Target, holo-[acyl-carrier protein] synthase from Bacillaceae: MIMGIGIDITELERWHDNKVSRKVFTHSELQWCKGEPDKYAIIWSIKEAVVKALGTGFRNNITWRDIEVINYQNNYLVKLSENVMNTFKINYNRDVFWVNVTKTNDMVLAQVIWERY

Starting binder, an 87-residue minibinder: MASKIIRAVKEMKDEVEELLRESDRNKPEKQEGKEDARRRARVLRLLQKHSPELAKAIVEYIEEAKEEGEEDPEEELKEALDDLRDI

The predicted pose of the binder on its target:
Amino acid sequence: MIMGIGIDITELERWHDNKVSRKVFTHSELQWCKGEPDKYAIIWSIKEAVVKALGTGFRNNITWRDIEVINYQNNYLVKLSENVMNTFKINYNRDVFWVNVTKTNDMVLAQVIWERY
Amino acid sequence: MASKIIRAVKEMKDEVEELLRESDRNKPEKQEGKEDARRRARVLRLLQKHSPELAKAIVEYIEEAKEEGEEDPEEELKEALDDLRDI
């Protein structure tokens, strides 16, 4: 069953400035991005799309770091904090977050589907 | 107008939902590691199949907002994308 869908798009050019990276990005995400604007845009768009799929925005004490994005050979996995998992009763035995990322010209498109068995 | 975006998302959702129903969801999750990887690849291919139409619809929406004099096209897009929660 699809529990939610999130779509986000952002312009790569907006990511030349790294001012917000420490409050939004985890240590592991920063190590992966290594200052590359397109990688910051990818991580940001996935987090935005996940929040939209959950349907809550950044409310109920949910912050950017509650959603960690892990890159695995062009695949993207989402690791959720205990706060998010408890709030939405998420269990990895039954809940899956499908993530796809596409670049079009100077933009990044993130598609997230939240499935619950 | 956001109708093209909504239609593109509905088309994507319908195909993914069909795939999820046809996949072997009744099998125990841990005994089917190779089938989990194949199911994952099929879902990702569907998302990738639909991404060009979705990206085009979004770009067209942003361009239309700019022609209408919208100062912040991304804010107008956020409103359109909020409607997706109810699909």
């Amino acid at each position: 069953m699809i529990m939610g869908i999130g779509i986000d798009i952002t312009e790569l050019e907006r990511w030349h400035d790294n001012k917000v990276s420490r409050k939004v990005f985890t240590h592991s995400e920063l190590q992966w991005c290594k200052g590359e604007p397109d990688k910051y845009a990818i991580i940001w768009s996935i987090k935005e799309a996940v929040v939209k799929a959950l349907g809550t925005g950044f409310r109920n004490n949910i912050t950017w770091r509650d959603i960690e994005v892990i890159n695995y050979q062009n695949n993207y996995l989402v690791k959720l904090s205990e706060n998010v998992m408890n709030t939405f009763k998420i269990n990895y035995n039954r809940d899956v977050f499908w993530v796809n990322v596409t670049k079009t010209n100077d933009m990044v498109l993130a598609q997230v589907i939240w499935e619950r068995y | 107008m956001a109708s093209k975006i909504i239609r593109a998302v509905k088309e994507m959702k319908d195909e993914v939902e069909e795939l999820l129903r046809e996949s072997d969801r009744n099998k125990p999750e841990k005994q089917e590691g190779k089938e989990d990887a194949r199911r994952r690849a099929r879902v990702l291919r569907l998302l990738q199949k639909h991404s060009p139409e979705l990206a085009k619809a979004i770009v067209e929406y942003i361009e239309e907002a700019k022609e209408e004099g919208e100062e912040d096209p991304e804010e107008e897009l956020k409103e359109a994308l909020d409607d997706l929660r109810d699909i």

The site lies mainly on the target's strands, where hydrophobic I2, I5, I7, I9, W98, M107, L109 and I113 mix with polar N100, T102 and Q111 and acidic E11 and E115. The binder meets it with three helices. Every structure and binding effect here is computed, not measured. Each mutant is compared with the parent, the best design so far, and all edits are to the binder.

Q: Is L to H at position 47 a gain or a loss for binding?

A: Seemingly a large loss, by prediction. In the binder's second helix, L47 packs against target N100 and I113, and its backbone hydrogen-bonds to target Q111. With histidine, no reliable complex emerges. A polar ring is probably a poor substitute for leucine in this partly hydrophobic spot.

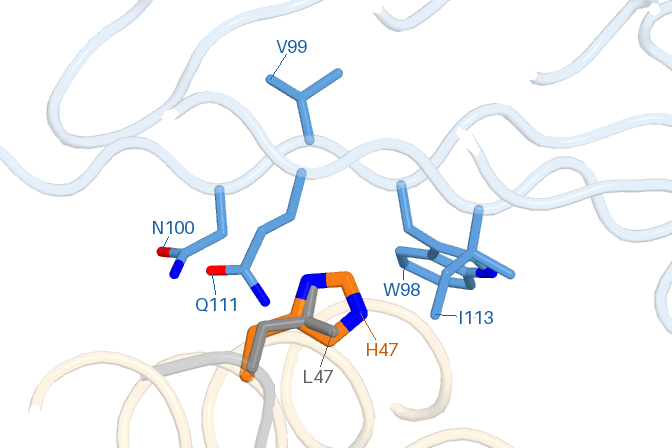
L to H at position 47 near target N100, Q111 and I113, with the old side chain gray, the new one orange and target residues blue. Here and below, any dashes link polar atoms that lie close in one sampled model; only those that persist from model to model count as bonds in the text.

Q: Would R to E at position 25 give me a better binder?

A: No, a worse one is predicted. Neither side chain holds a steady target contact from this first-helix position, so the contacts do not explain the loss.

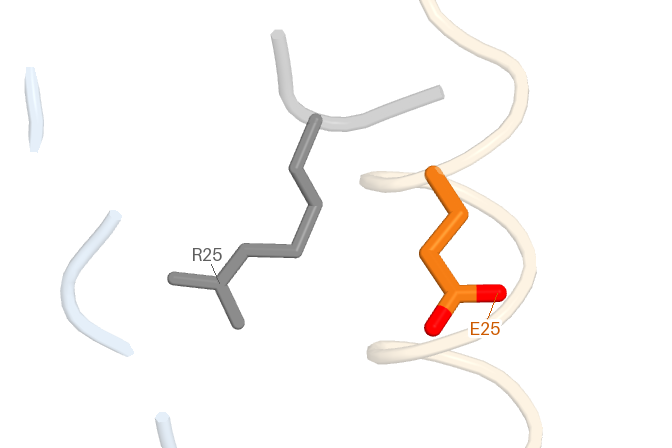
R to E at position 25, with the old binder laid onto the new pose and no target residue close enough to draw.

Q: Will the target be bound less tightly after E to R at position 29?

A: No, about equally tightly in the model. This loop position makes no lasting contact with either charge. Binder L54 loses its packing on target Q111, at no evident cost.

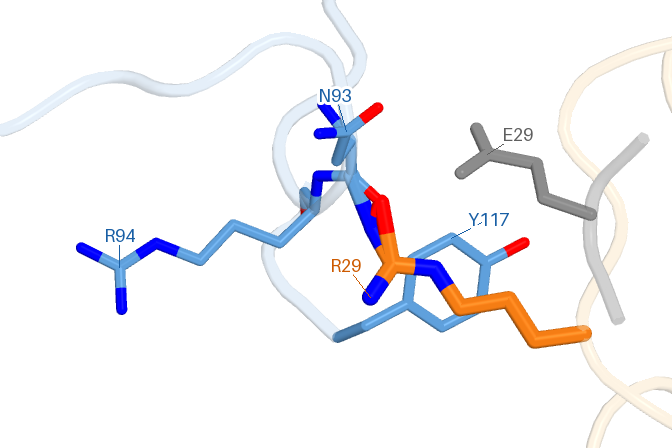
E to R at position 29 near target N93, R94 and Y117, with the old binder laid onto the new pose.

Q: Does E to W at position 74 improve the fit to the target?

A: No, predicted binding is essentially unchanged. In the third helix, E74 forms a salt bridge with target R14 but sits near the like charge of target E11. Tryptophan instead packs on target I9 and E11 and hydrogen-bonds to E11. The exchanges may cancel, and the parent stays.

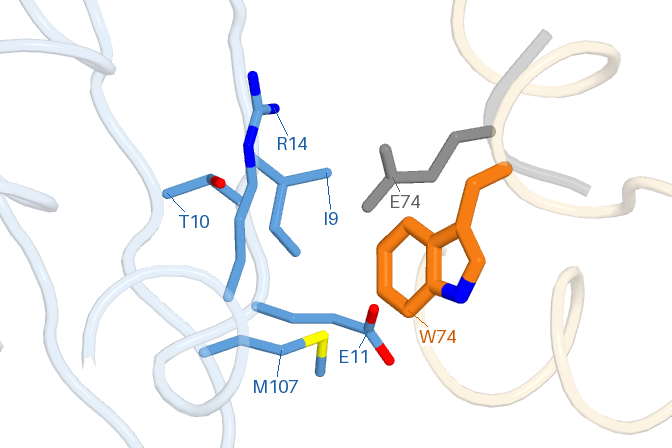
E to W at position 74 near target I9, E11 and R14.

Q: Are K to R at position 27 and S to G at position 51 together a gain or a loss?

A: A predicted gain, making this mutant the parent. In a loop, K27 has no steady partner, whereas arginine packs on and hydrogen-bonds to target Y117. In the second helix, glycine gives up serine's hydrogen bond to target T102 and only grazes T102, L109 and Q111. Binder L47 adds packing on target W98 and binder P52 on T102, while binder L54 leaves target I7. Glycine may let the helix settle closer, but neither edit can be credited alone.

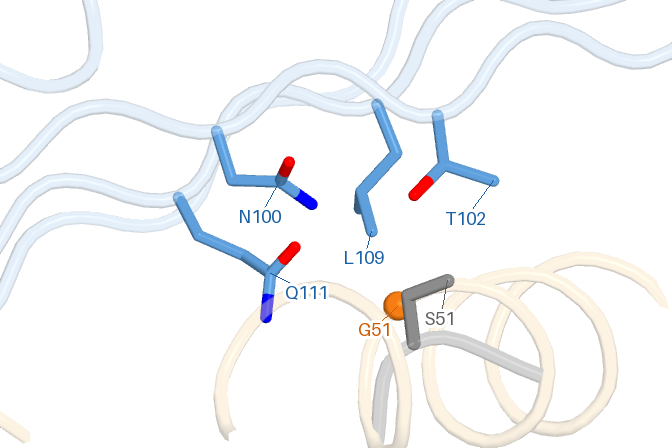
S to G at position 51 near target T102, L109 and Q111.

Q: Would D to A at position 24 with A to Q at position 55 give me a better binder?

A: No, an equivalent one is expected. Alanine removes a first-helix acid lying near target E115. Glutamine reaches beyond target L109 to T102, T104 and M107, but only brushes them. Binder R27 loses its hydrogen bond to target Y117, perhaps offsetting any relief from repulsion.

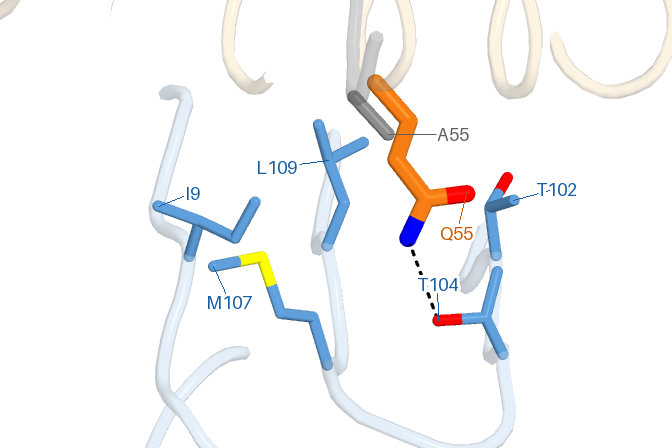
A to Q at position 55 near target T102, T104, M107 and L109.

Q: Will the target be bound less tightly after D to E at position 82?

A: No, computed binding is about the same. Both acids just skim target K52 from the third helix, so the extra length appears to add little.

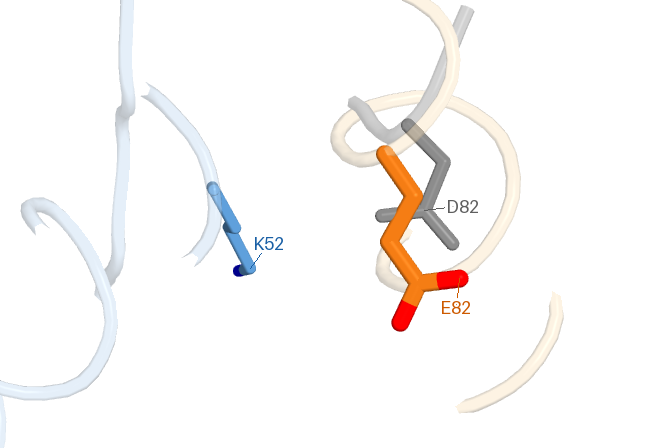
D to E at position 82 beside target K52.

Q: Do M to A at position 12 and L to V at position 77 improve the fit?

A: No, predicted binding worsens greatly. First-helix M12 packs on target Q111, a contact alanine loses. At third-helix position 77, both leucine and valine lightly touch target I9. Binder V9, L20 and L54 gain packing, but binder V16 leaves target I2, and binder L47 loses both target W98 and its backbone bond to Q111. Shrinking these side chains probably unsettles the central packing, though their separate effects are unknown.

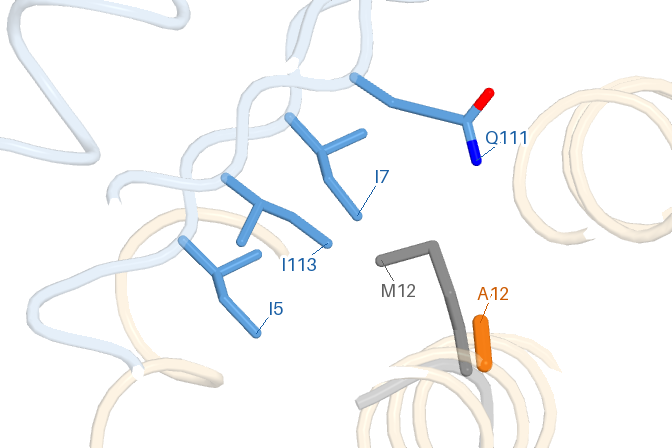
M to A at position 12 near target I5, I7, Q111 and I113.

Q: Are Q to Y at position 48 and D to N at position 82 a gain or a loss?

A: Seemingly neither; the prediction is a wash. Position 48 still only grazes target N100, and position 82 target K52. Binder L44 gains packing on target W98 and binder R85 bonds to the backbone of target G55, while binder R27 loses its hydrogen bond to target Y117.

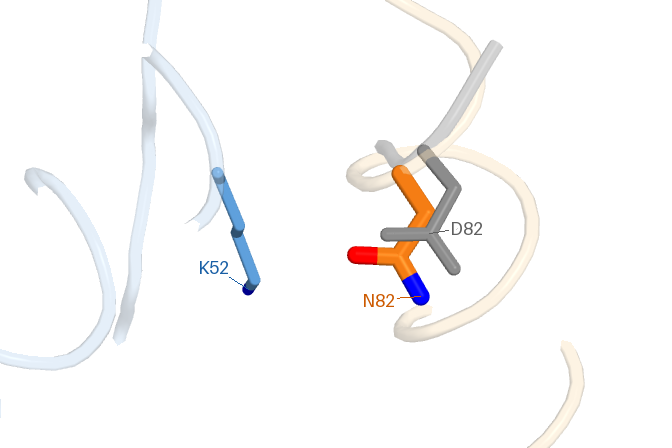
D to N at position 82 beside target K52.

Q: Would M to S at position 12 with K to A at position 13 give me a better binder?

A: No, a far worse one is predicted, with no dependable pose. M12 packs on target Q111 and K13 on target I5, probably through its long carbon chain. Both replacements are much shorter. Both mutants that shrink M12 fare badly, suggesting its bulk matters, but each carries a second edit.

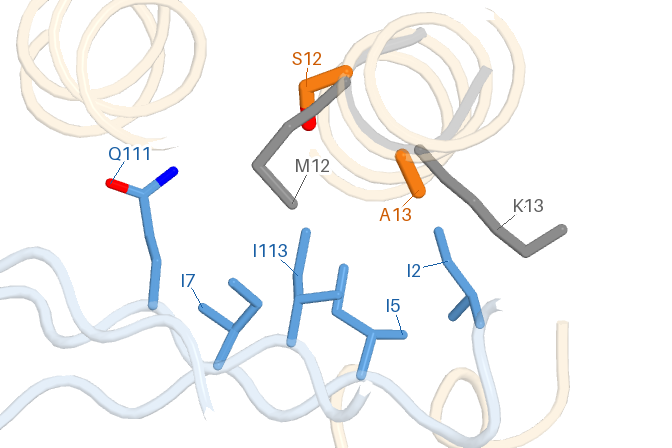
M to S at position 12 and K to A at position 13 near target I5, I7 and Q111.

Q: Will the target be bound less tightly after K to N at position 66 and R to N at position 85?

A: No, about equally tightly by prediction. Position 66, in the second helix, has no steady contact either way. In the binder's tail, R85 skims target I5, K52 and G55, while asparagine packs on target G4 and hydrogen-bonds to the backbone of target I5, K52 and A53. Such bonds may merely replace bonds to water.

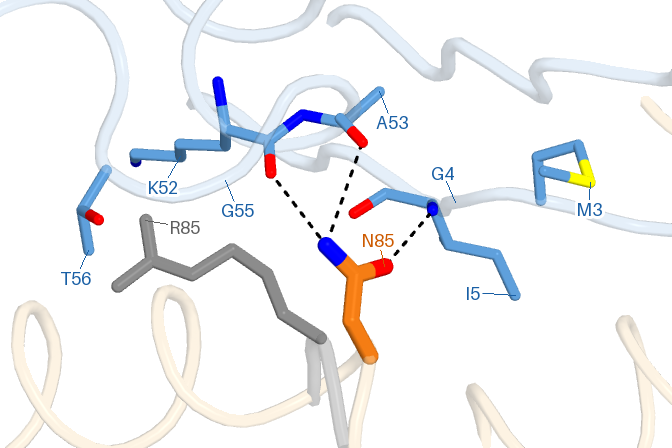
R to N at position 85 near target G4, I5, K52 and A53.

Q: Does R to H at position 27 improve the fit?

A: No, modelled binding holds level. Histidine trades arginine's hydrogen bond and packing on target Y117 for a faint touch, while binder K30 picks up target N93. The arginine's bond thus looks dispensable.

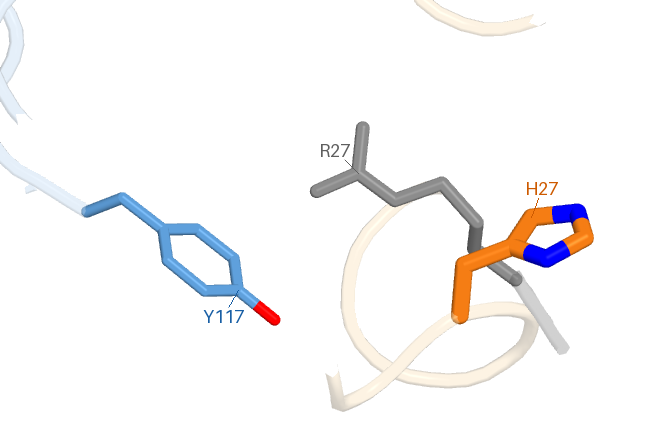
R to H at position 27 beside target Y117.

Q: Are R to K at position 39 and G to L at position 51 a gain or a loss?

A: A large predicted loss, leaving no trustworthy pose. Second-helix R39 forms a salt bridge with target E115 and both packs on and hydrogen-bonds to target Y117. Lysine keeps the charge but lacks arginine's flat, branched tip. Leucine may also crowd target T102, L109 and Q111, where serine and glycine fit. Either edit could be responsible.

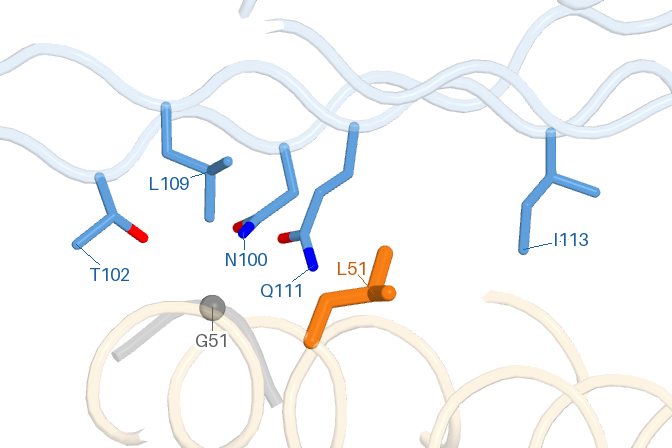
G to L at position 51 near target T102, L109 and Q111.

Q: Would R to Y at position 85 give me a better binder?

A: No, a worse one is expected. Of arginine's light contacts, tyrosine keeps only target K52. Binder L81 loses its packing on target I7, although binder K66 gains a salt bridge with target E11. Since asparagine is tolerated here, the bulky ring is a likelier cause than the lost charge.

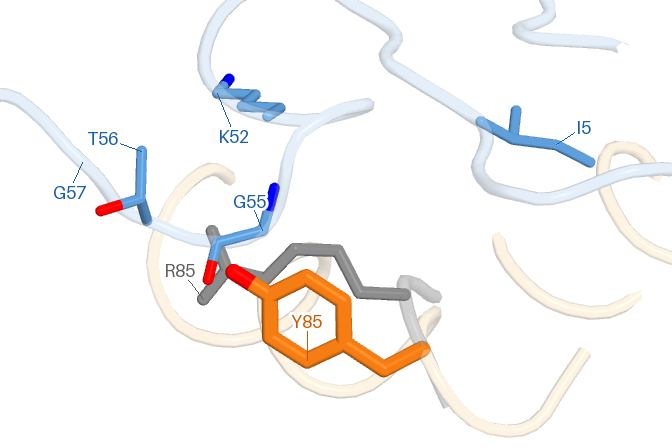
R to Y at position 85 near target I5, K52 and G55.

Q: Will the target be bound less tightly after L to F at position 20 and E to W at position 74?

A: No, more tightly by prediction, and this mutant becomes the parent. First-helix L20 packs on target E115, while phenylalanine also covers hydrophobic target I2 and I113. E74 has no steady contact in the outgoing parent; tryptophan packs on target I9, E11 and M107 and hydrogen-bonds to E11. Binder V9, L44 and I58 gain packing, while binder R27's bond to target Y117 and binder P52's contact with target T102 disappear. Tryptophan alone was neutral in an earlier parent, which hints at phenylalanine or the combination without settling it.

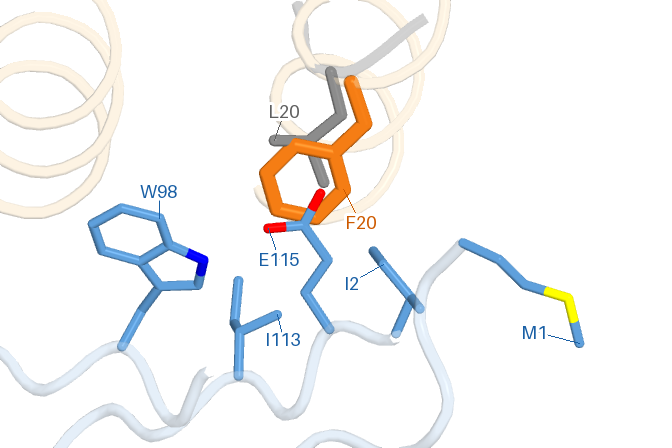
L to F at position 20 near target I2, I113 and E115.

Q: Does V to E at position 59 improve the fit?

A: Yes, predicted binding improves, and the edit is kept. In the parent, second-helix V59 has no steady contact. Glutamate hydrogen-bonds to target T104 and packs on T104 and M107. Its longer reach apparently outweighs the like charge of nearby target D106 and the loss of binder D82's salt bridge with target K52.

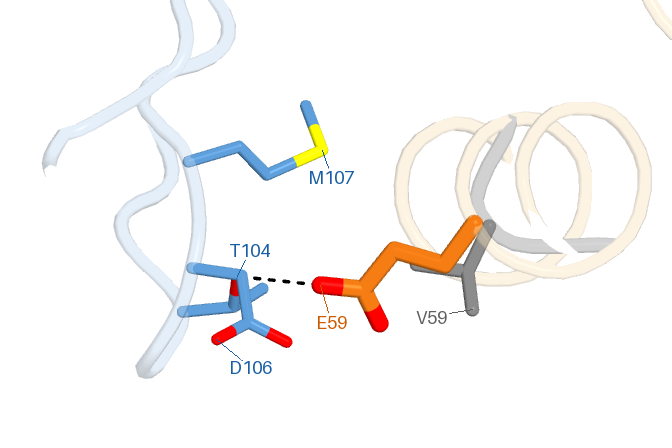
V to E at position 59 near target T104, D106 and M107.

That mutant is the best overall. It carries F20, R27, G51, E59 and W74, has a confidently modelled interface, and is predicted to bind far better than the start.

Final binder: MASKIIRAVKEMKDEVEELFRESDRNRPEKQEGKEDARRRARVLRLLQKHGPELAKAIEEYIEEAKEEGEEDPWEELKEALDDLRDI

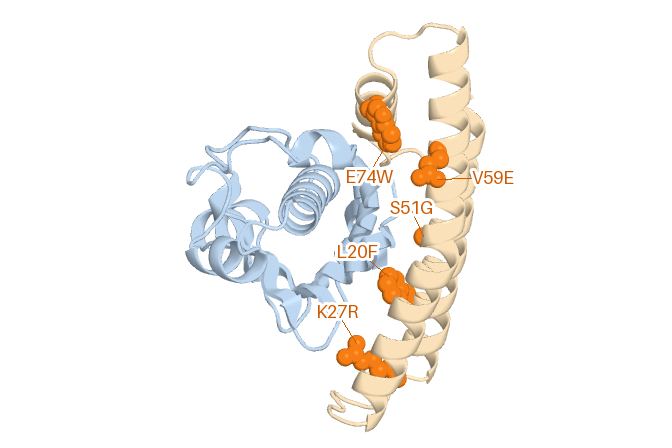
The final complex, with the target pale blue, the binder pale orange and side chains that differ from the start as orange spheres.

For this target, the predictions favor broad hydrophobic cover of the strands. That means binder L47 against target W98, N100 and I113, a long side chain like M12 against target Q111, and binder V9, K13, V16, L54 and I58 packing alongside. The best design adds aromatic rings at binder position 20, over target I2 and I113, and at 74, over target I9 and M107. Polar partners suit the edges: binder R39 for target E115 and Y117, and binder E59 for target T104. Position 51 seems best kept small.

The predictions disfavor histidine at binder position 47, glutamate at 25 and tyrosine at 85. They also warn against shortening M12, enlarging G51 to leucine or replacing R39, though those edits come only in pairs.